User: The target is the universal stress protein of Thermodesulforhabdus norvegica.

Target sequence: MEDRILAVINGKELLRETLVRACEFAARTSAAVLVLVVLQEDSDCLLESEIRSRIEPLIDEQRLNGINVEYFIVWGDVRREVIRFIVEHNVNSVVWPFVENEEILSAAVQVQRVTGCRVEFVRSRMKQ

Starting nanobody, numbered sequentially along the chain: EVQLVESGGGLVQAGGSLRLSCVASGISLGSEMLAWYRQPPGNERDWVATIAFGGTVYADSVKGRFTVSRDNAKNTLYLQMNSLEPEDTATYYCWDVDNEIWGQGTLVTVSS

Structure prediction before any mutation:
Amino acid sequence: MEDRILAVINGKELLRETLVRACEFAARTSAAVLVLVVLQEDSDCLLESEIRSRIEPLIDEQRLNGINVEYFIVWGDVRREVIRFIVEHNVNSVVWPFVENEEILSAAVQVQRVTGCRVEFVRSRMKQ
Amino acid sequence: EVQLVESGGGLVQAGGSLRLSCVASGISLGSEMLAWYRQPPGNERDWVATIAFGGTVYADSVKGRFTVSRDNAKNTLYLQMNSLEPEDTATYYCWDVDNEIWGQGTLVTVSS
Repeated sequence: MEDRILAVINGKELLRETLVRACEFAARTSAAVLVLVVLQEDSDCLLESEIRSRIEPLIDEQRLNGINVEYFIVWGDVRREVIRFIVEHNVNSVVWPFVENEEILSAAVQVQRVTGCRVEFVRSRMKQ
Repeated sequence: EVQLVESGGGLVQAGGSLRLSCVASGISLGSEMLAWYRQPPGNERDWVATIAFGGTVYADSVKGRFTVSRDNAKNTLYLQMNSLEPEDTATYYCWDVDNEIWGQGTLVTVSS
């Protein structure tokens, strides 16, 4: 199996939705899922801990459903770290949270521009 | 001042080869994410390839024919182009992804 789907997490917003959507695609294609959490270098340790506590049960649930999924946490600029990860791990497609933050959305455009990966945006399901 | 200067373009027959160079000044290329783009006459710039620490990725249209490499001692990025086709005719640019800096371009013309 050579397809790899990357789920990008840049905070708590749309974390579950992004991870689950990537795993849904993987279930249909038998792809592996890589979850990349990119934290700003000035993030406090409470944010990292909270993100781990949200991600780990979701990953356990997906693995019980037969999905090959793992996660990574890196610190740095979201555009740079995602591009590096794509190149280093031969990622084919990316699932990206559609947050209302121009810097984050612009990063997704740049990632597609310089790697050729297909980027799929995940939106809120209007539960709020 | 950061500058990127491409060279090595020229006229070549279909099936031929060229190696392009992109020499950097004012920045060390060793850890930079670098890309090659090309602009065919009358068209927009198209992505060709990206080299980042740990690997390279290529556009489908050039896979197997083009190879990117870098020589950190010479602060130079290379694009080796083999099996050239008339469709490869373009001005080729190197691009530093993080600094968002373009070189001036070098023209490659592939004749049939």

Model: All structures and outcomes here are computed predictions, untested by experiment.

User: The first round swaps the binder's phenylalanine 53 to proline, in CDR2. The phenylalanine only grazes the target's Arg84 and Glu88. What happens?

Model: It gives a predicted gain and becomes the template, the best design so far. Pro53 rests against Arg84, the binder's Gly54 gains a backbone hydrogen bond to Glu88, and its Thr50 settles against target Val114. Proline probably holds the loop in a shape that fits.

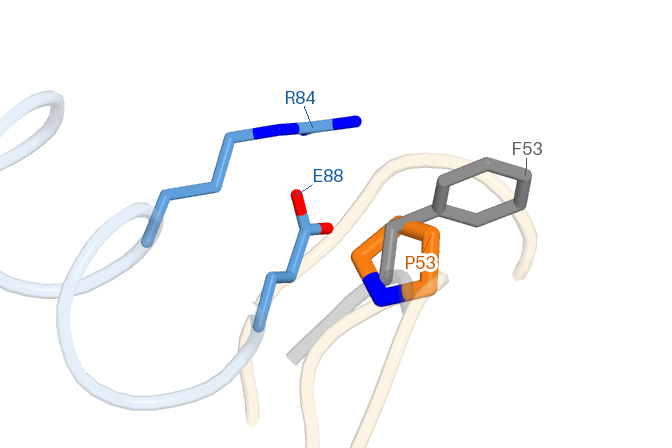
Phenylalanine 53 to proline near target Arg84 and Glu88, with the old side chain gray, the new one orange and target residues blue. Only one of the repeated predictions is pictured each time, with dashes for its possible hydrogen bonds; a bond that most other predictions lack is treated as absent in the text.

User: What about threonine 56 to leucine with glutamate 100 to tyrosine? Thr56 brushes target Val87, while Glu100, in CDR3, forms a salt bridge with target Arg79.

Model: The pair brings a large predicted loss. Leu56 still only brushes Val87, and Tyr100 trades the bridge for a hydrogen bond and contact with target Gln110. The binder's Glu32 gains a bridge to target Arg80, but Gly54 loses its bond, and Met33 and Asp98 lose packing. Either swap could be responsible.

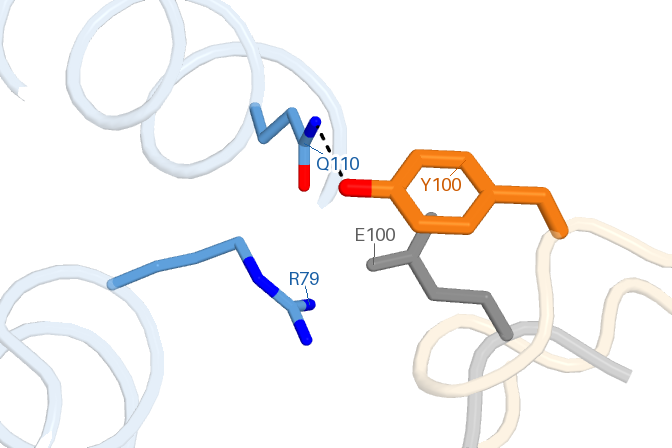
Glutamate 100 to tyrosine, with target Arg79 and Gln110.

User: Next is serine 31 to tryptophan, in CDR1. The serine's backbone hydrogen-bonds to target Arg80.

Model: That is a predicted loss. Trp31 finds no lasting contact, and Gly54's bond to target Glu88 disappears too. The bulky ring may shift how the loops sit.

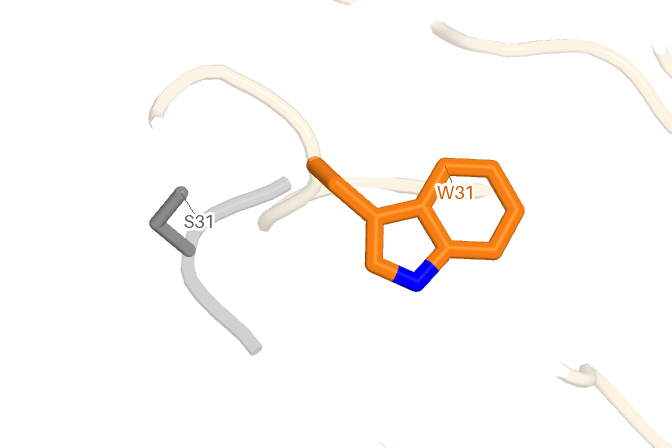
Serine 31 to tryptophan, with the old binder overlaid on the new pose.

User: And proline 53 to tryptophan? The proline lies against target Arg84.

Model: The predicted loss is large. Like the original phenylalanine, Trp53 merely skims target Arg84 and Glu88. An aromatic ring seems to offer little here while giving up proline's constraint on the loop.

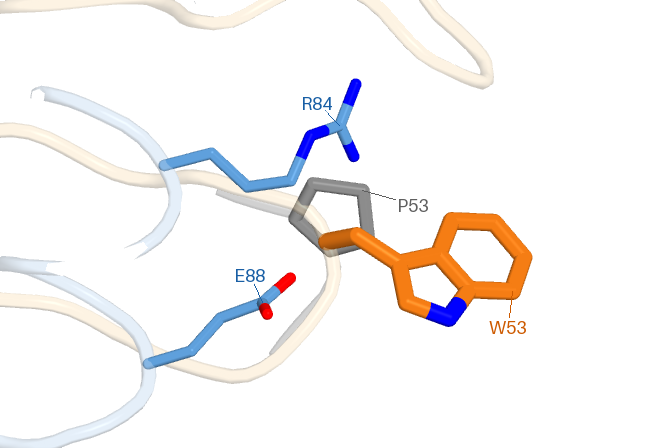
Proline 53 to tryptophan, with target Arg84 and Glu88.

User: How does alanine 52 to phenylalanine fare? This CDR2 alanine sits against target Val87.

Model: It produces a large predicted loss, with no reliable placement of the binder. The space beside Val87 is probably too tight for a ring.

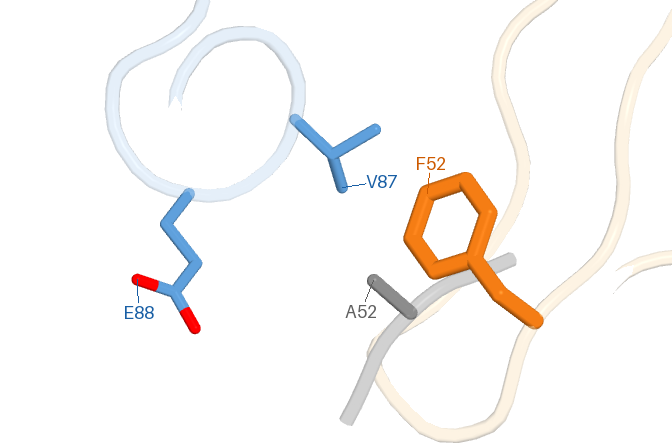
Alanine 52 to phenylalanine, with target Val87 and Glu88.

User: Now glycine 54 to arginine, where the backbone hydrogen-bonds to target Glu88.

Model: A predicted gain follows, and Arg54 joins Pro53 in the template. It keeps the backbone bond and adds side-chain contact with Glu88. The opposite charges may help, although no salt bridge appears.

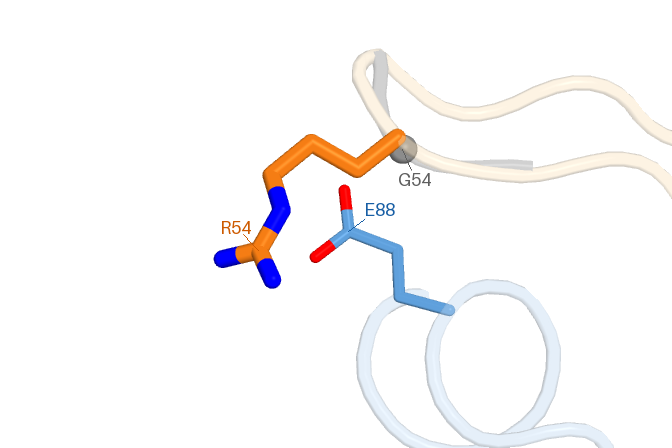
Glycine 54 to arginine, with target Glu88.

User: What of threonine 50 to leucine with threonine 56 to asparagine? Thr50 touches target Val87 and hydrogen-bonds to the backbone of target Val114. Thr56 lightly contacts the target's Val87 and Asn90.

Model: Together they cause a large predicted loss, and the binder has no dependable pose. Leucine lacks the hydroxyl for that hydrogen bond, a plausible cause, but Asn56 may contribute.

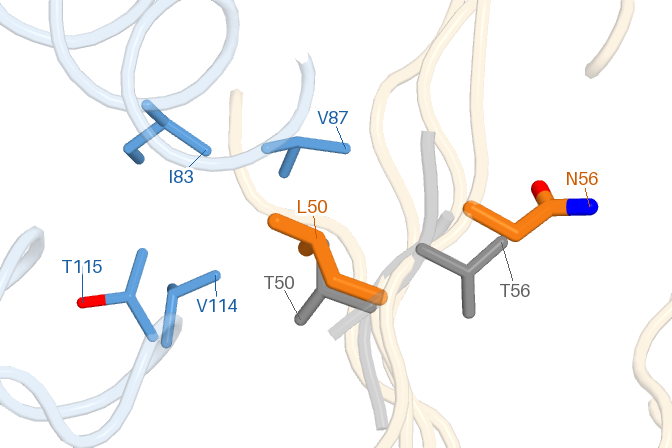
Threonine 50 to leucine and threonine 56 to asparagine, with target Ile83, Val87, Val114 and Thr115.

User: Suppose we swap proline 53 to arginine. In this template the proline just grazes target Glu88.

Model: The result is a predicted loss. Arg53 grazes Glu88 too, so the contacts don't explain it. Proline's value may lie mostly in shaping the backbone.

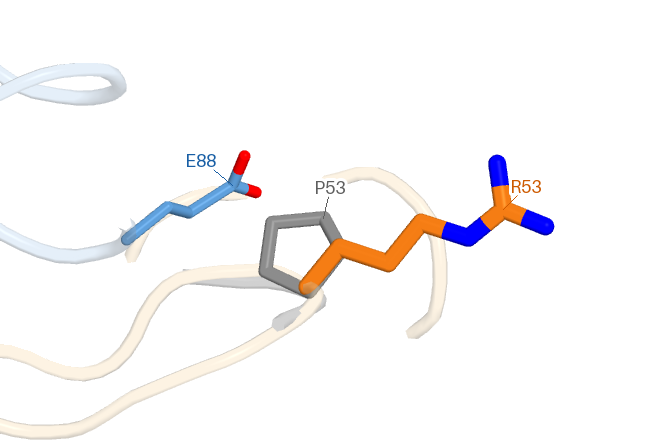
Proline 53 to arginine, with target Glu88.

User: And isoleucine 51 to methionine? This CDR2 residue hardly reaches target Val87.

Model: There is essentially no predicted change, so the template keeps Ile51. Methionine makes the same faint contact, suggesting that this side chain adds little to the interface.

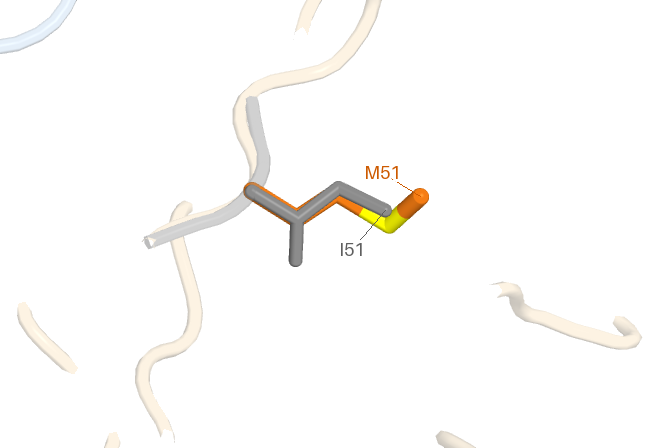
Isoleucine 51 to methionine on the binder.

User: This round combines threonine 50 to alanine with arginine 54 to isoleucine. Thr50 touches target Val87 and bonds to the target's Val114 backbone, while Arg54 lies along target Glu88 and bonds to it through its own backbone.

Model: A large predicted loss results, with no trustworthy pose. Alanine removes the hydroxyl, and isoleucine puts a branched, greasy group by an acidic residue. Either or both could matter.

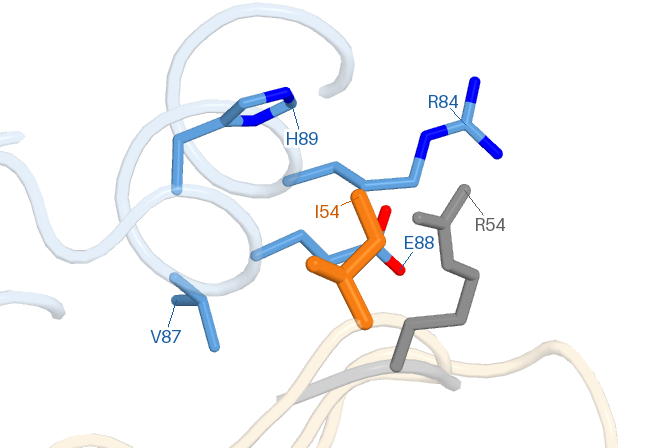
Arginine 54 to isoleucine, overlaid on the template's pose, with target Arg84, Val87, Glu88 and His89.

User: What does valine 57 to tryptophan do? The valine, in CDR2, rests on target Val87.

Model: It leads to a large predicted loss, and the binder's position becomes uncertain. The broad, rigid ring probably cannot fit against this stretch of the target.

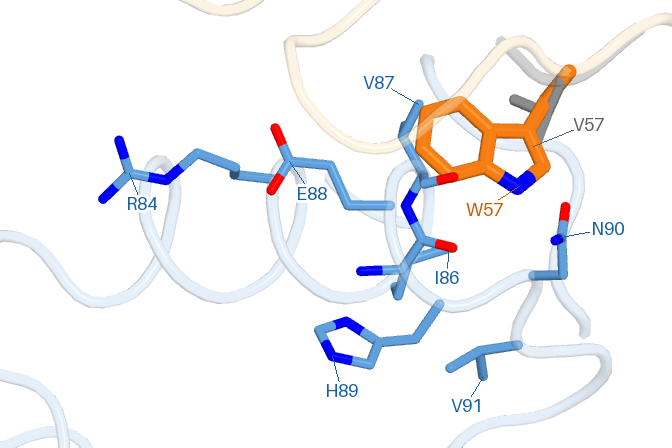
Valine 57 to tryptophan, overlaid on the template's pose, with target Arg84 and Ile86 through Val91.

User: Next come glycine 55 to asparagine and valine 97 to serine. Gly55 skims the target's Val87 and Glu88. Val97, in CDR3, touches target Ile83 and makes a backbone hydrogen bond to target Arg79.

Model: This is a large predicted loss, even though Asn55 lies against Val87 and Glu88 and hydrogen-bonds to the target's Asn90 and Val87 backbone. Ser97 keeps its backbone bond but leaves Ile83, and the binder's Glu100 loses its bridge to Arg79. Those CDR3 losses, or strain from replacing glycine, may outweigh the new contacts.

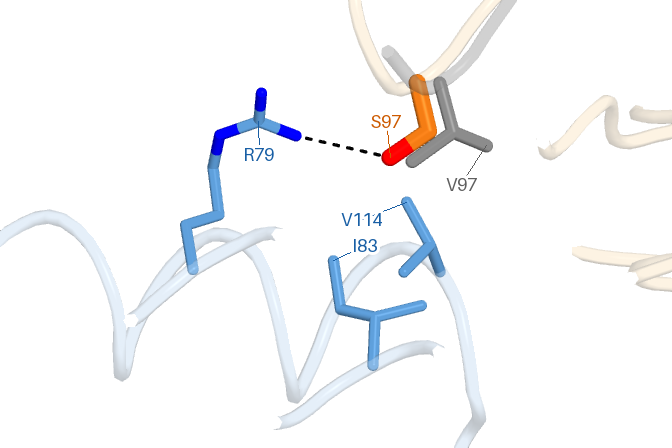
Valine 97 to serine, with target Arg79, Ile83 and Val114.

User: How about threonine 50 to phenylalanine with proline 53 to lysine? Thr50 has its contacts with target Val87 and Val114, and Pro53 brushes target Glu88.

Model: The predicted loss is large, and no convincing pose emerges. The pair removes both the hydroxyl and the loop's proline. Thr50 looks important, but each of its replacements comes with another swap, so its role remains an inference.

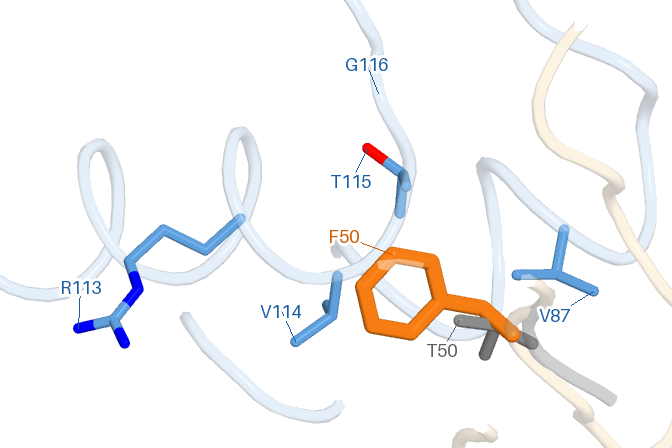
Threonine 50 to phenylalanine, overlaid on the template's pose, with target Val87, Arg113, Val114, Thr115 and Gly116.

User: And glycine 55 to isoleucine alone? The glycine is in light contact with target Val87 and Glu88.

Model: That swap gives a large predicted loss and leaves the binder without a reliable placement. The loop may need a backbone bend that glycine adopts easily, or may lack room for a branched side chain.

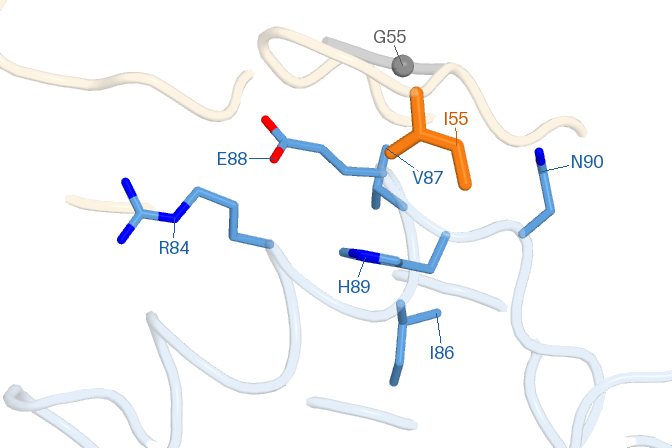
Glycine 55 to isoleucine, overlaid on the template's pose, with target Arg84 and Ile86 through Asn90.

User: What about valine 97 to histidine? The valine touches target Ile83, and its backbone bonds to target Arg79.

Model: It comes out as a large predicted loss. His97 contacts the target's Arg79, Ile83 and Val114 but loses the backbone bond. The binder's Asp98 no longer nestles against target Arg80, and its Arg54 comes close to the like-charged target Arg84. The polar ring may nudge the whole binder out of position.

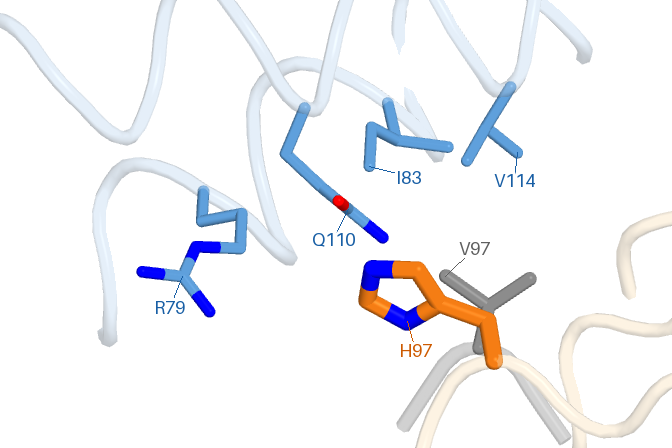
Valine 97 to histidine, with target Arg79, Ile83, Gln110 and Val114.

User: Now alanine 52 to valine with valine 57 to arginine. Ala52 sits against target Val87 and Glu88, and Val57 against Val87.

Model: The pair earns a predicted gain, and both swaps enter the template. Val52 keeps the alanine's partners. Arg57 stretches across the target's Ile86, Val87 and Thr115 and hydrogen-bonds to the backbones of its Val91 and Thr115. The binder's Glu32 gains a salt bridge to target Arg84, while Thr50 lets go of Val87, and Val97 of target Ile83.

Unlike tryptophan, arginine can probably bend along the nonpolar surface and offer its tip to backbone carbonyls. Neither swap appears alone, though, so the credit belongs to the pair.

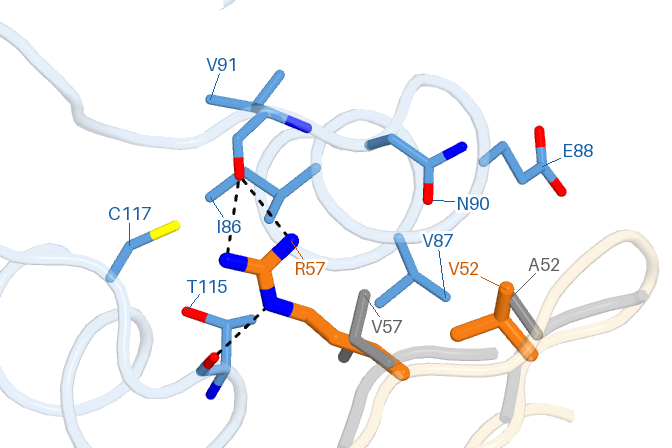
Valine 57 to arginine and alanine 52 to valine, with target Ile86, Val87, Glu88, Asn90, Val91, Thr115 and Cys117.

User: What does glutamate 100 to tyrosine do by itself? Glu100 now only brushes the target's Arg79 and Gln110.

Model: The prediction is about level, and Glu100 stays. Tyr100 leans on Arg79 and hydrogen-bonds to it, perhaps just offsetting the lost charge attraction. This doesn't settle the cause of the second round's loss, because that template had a salt bridge here.

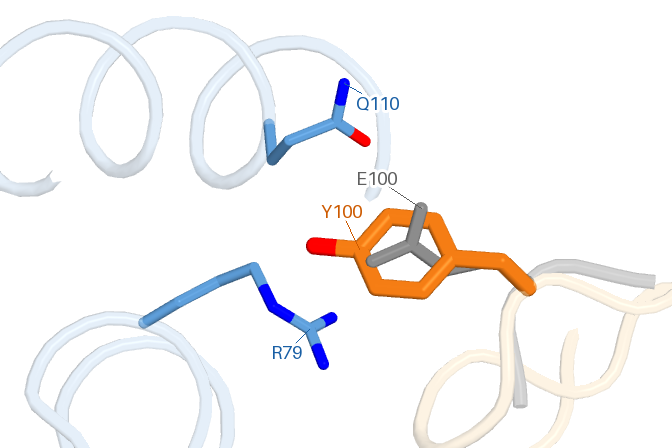
Glutamate 100 to tyrosine, with target Arg79 and Gln110.

User: And valine 97 to isoleucine? The valine now rests on target Val114 and retains its backbone bond to target Arg79.

Model: It makes no appreciable predicted difference, so Val97 remains. Ile97 preserves both contacts, although the binder's Thr50 loses its packing against Val114. A similar branched, nonpolar side chain seems to serve equally well.

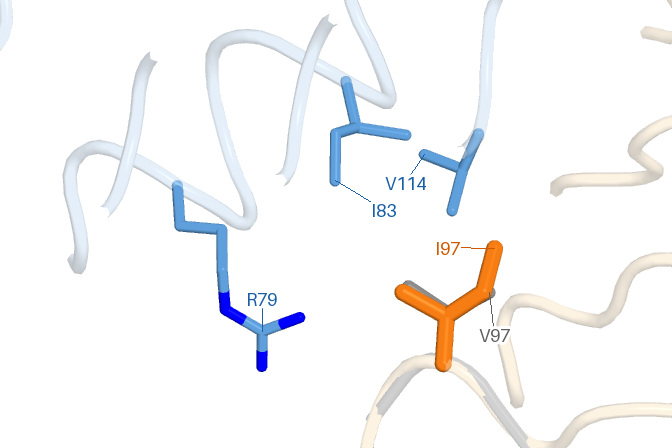
Valine 97 to isoleucine, with target Arg79, Ile83 and Val114.

User: Which design is best overall?

Model: It is the template carrying Val52, Pro53, Arg54 and Arg57, all in CDR2. It shows a large predicted gain over the start, and its interface is modelled with confidence.

Final sequence: EVQLVESGGGLVQAGGSLRLSCVASGISLGSEMLAWYRQPPGNERDWVATIVPRGTRYADSVKGRFTVSRDNAKNTLYLQMNSLEPEDTATYYCWDVDNEIWGQGTLVTVSS

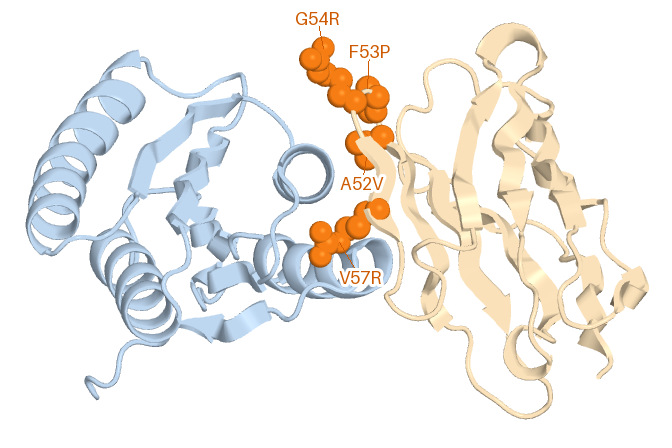
The final complex, with the target pale blue, the binder pale orange and the side chains that differ from the start as orange spheres.

User: What does this target want from a binder?

Model: The predictions favor a CDR2 fitted closely around the target's Val87 and Glu88. That means a small nonpolar residue at binder position 52, proline at 53, arginine at 54 and glycine at 55. Arginine at 57, alongside Val52, supplies a flexible chain that reaches the target's Val91 and Thr115 backbones.

The binder's Tyr37, Trp47 and Thr50 hydrogen-bond to the target's backbone at Arg113 and Val114, and Trp47 also covers the stretch from Val114 to Gly116. The favored design keeps all three, though the framework residues Tyr37 and Trp47 are never varied.

Along the target's arginine-rich helix, the binder's acidic Glu32 and Asp98 pair with Arg84 and Arg80 respectively, and its Met33 lies across Arg80, Ile83 and Arg84. Binder position 97 suits valine or isoleucine, with its backbone bonded to target Arg79. Positions 51 and 100 tolerate methionine and tyrosine respectively, the latter only in the final template.

The predictions disfavor aromatic rings at binder positions 31, 52, 53 and 57, arginine at 53, isoleucine at 55 and histidine at 97. They also suggest caution in replacing Thr50 or Thr56, which change only in paired swaps. Extra contacts alone are a poor guide, and the favored swaps are those that preserve the backbone hydrogen bonds already in place.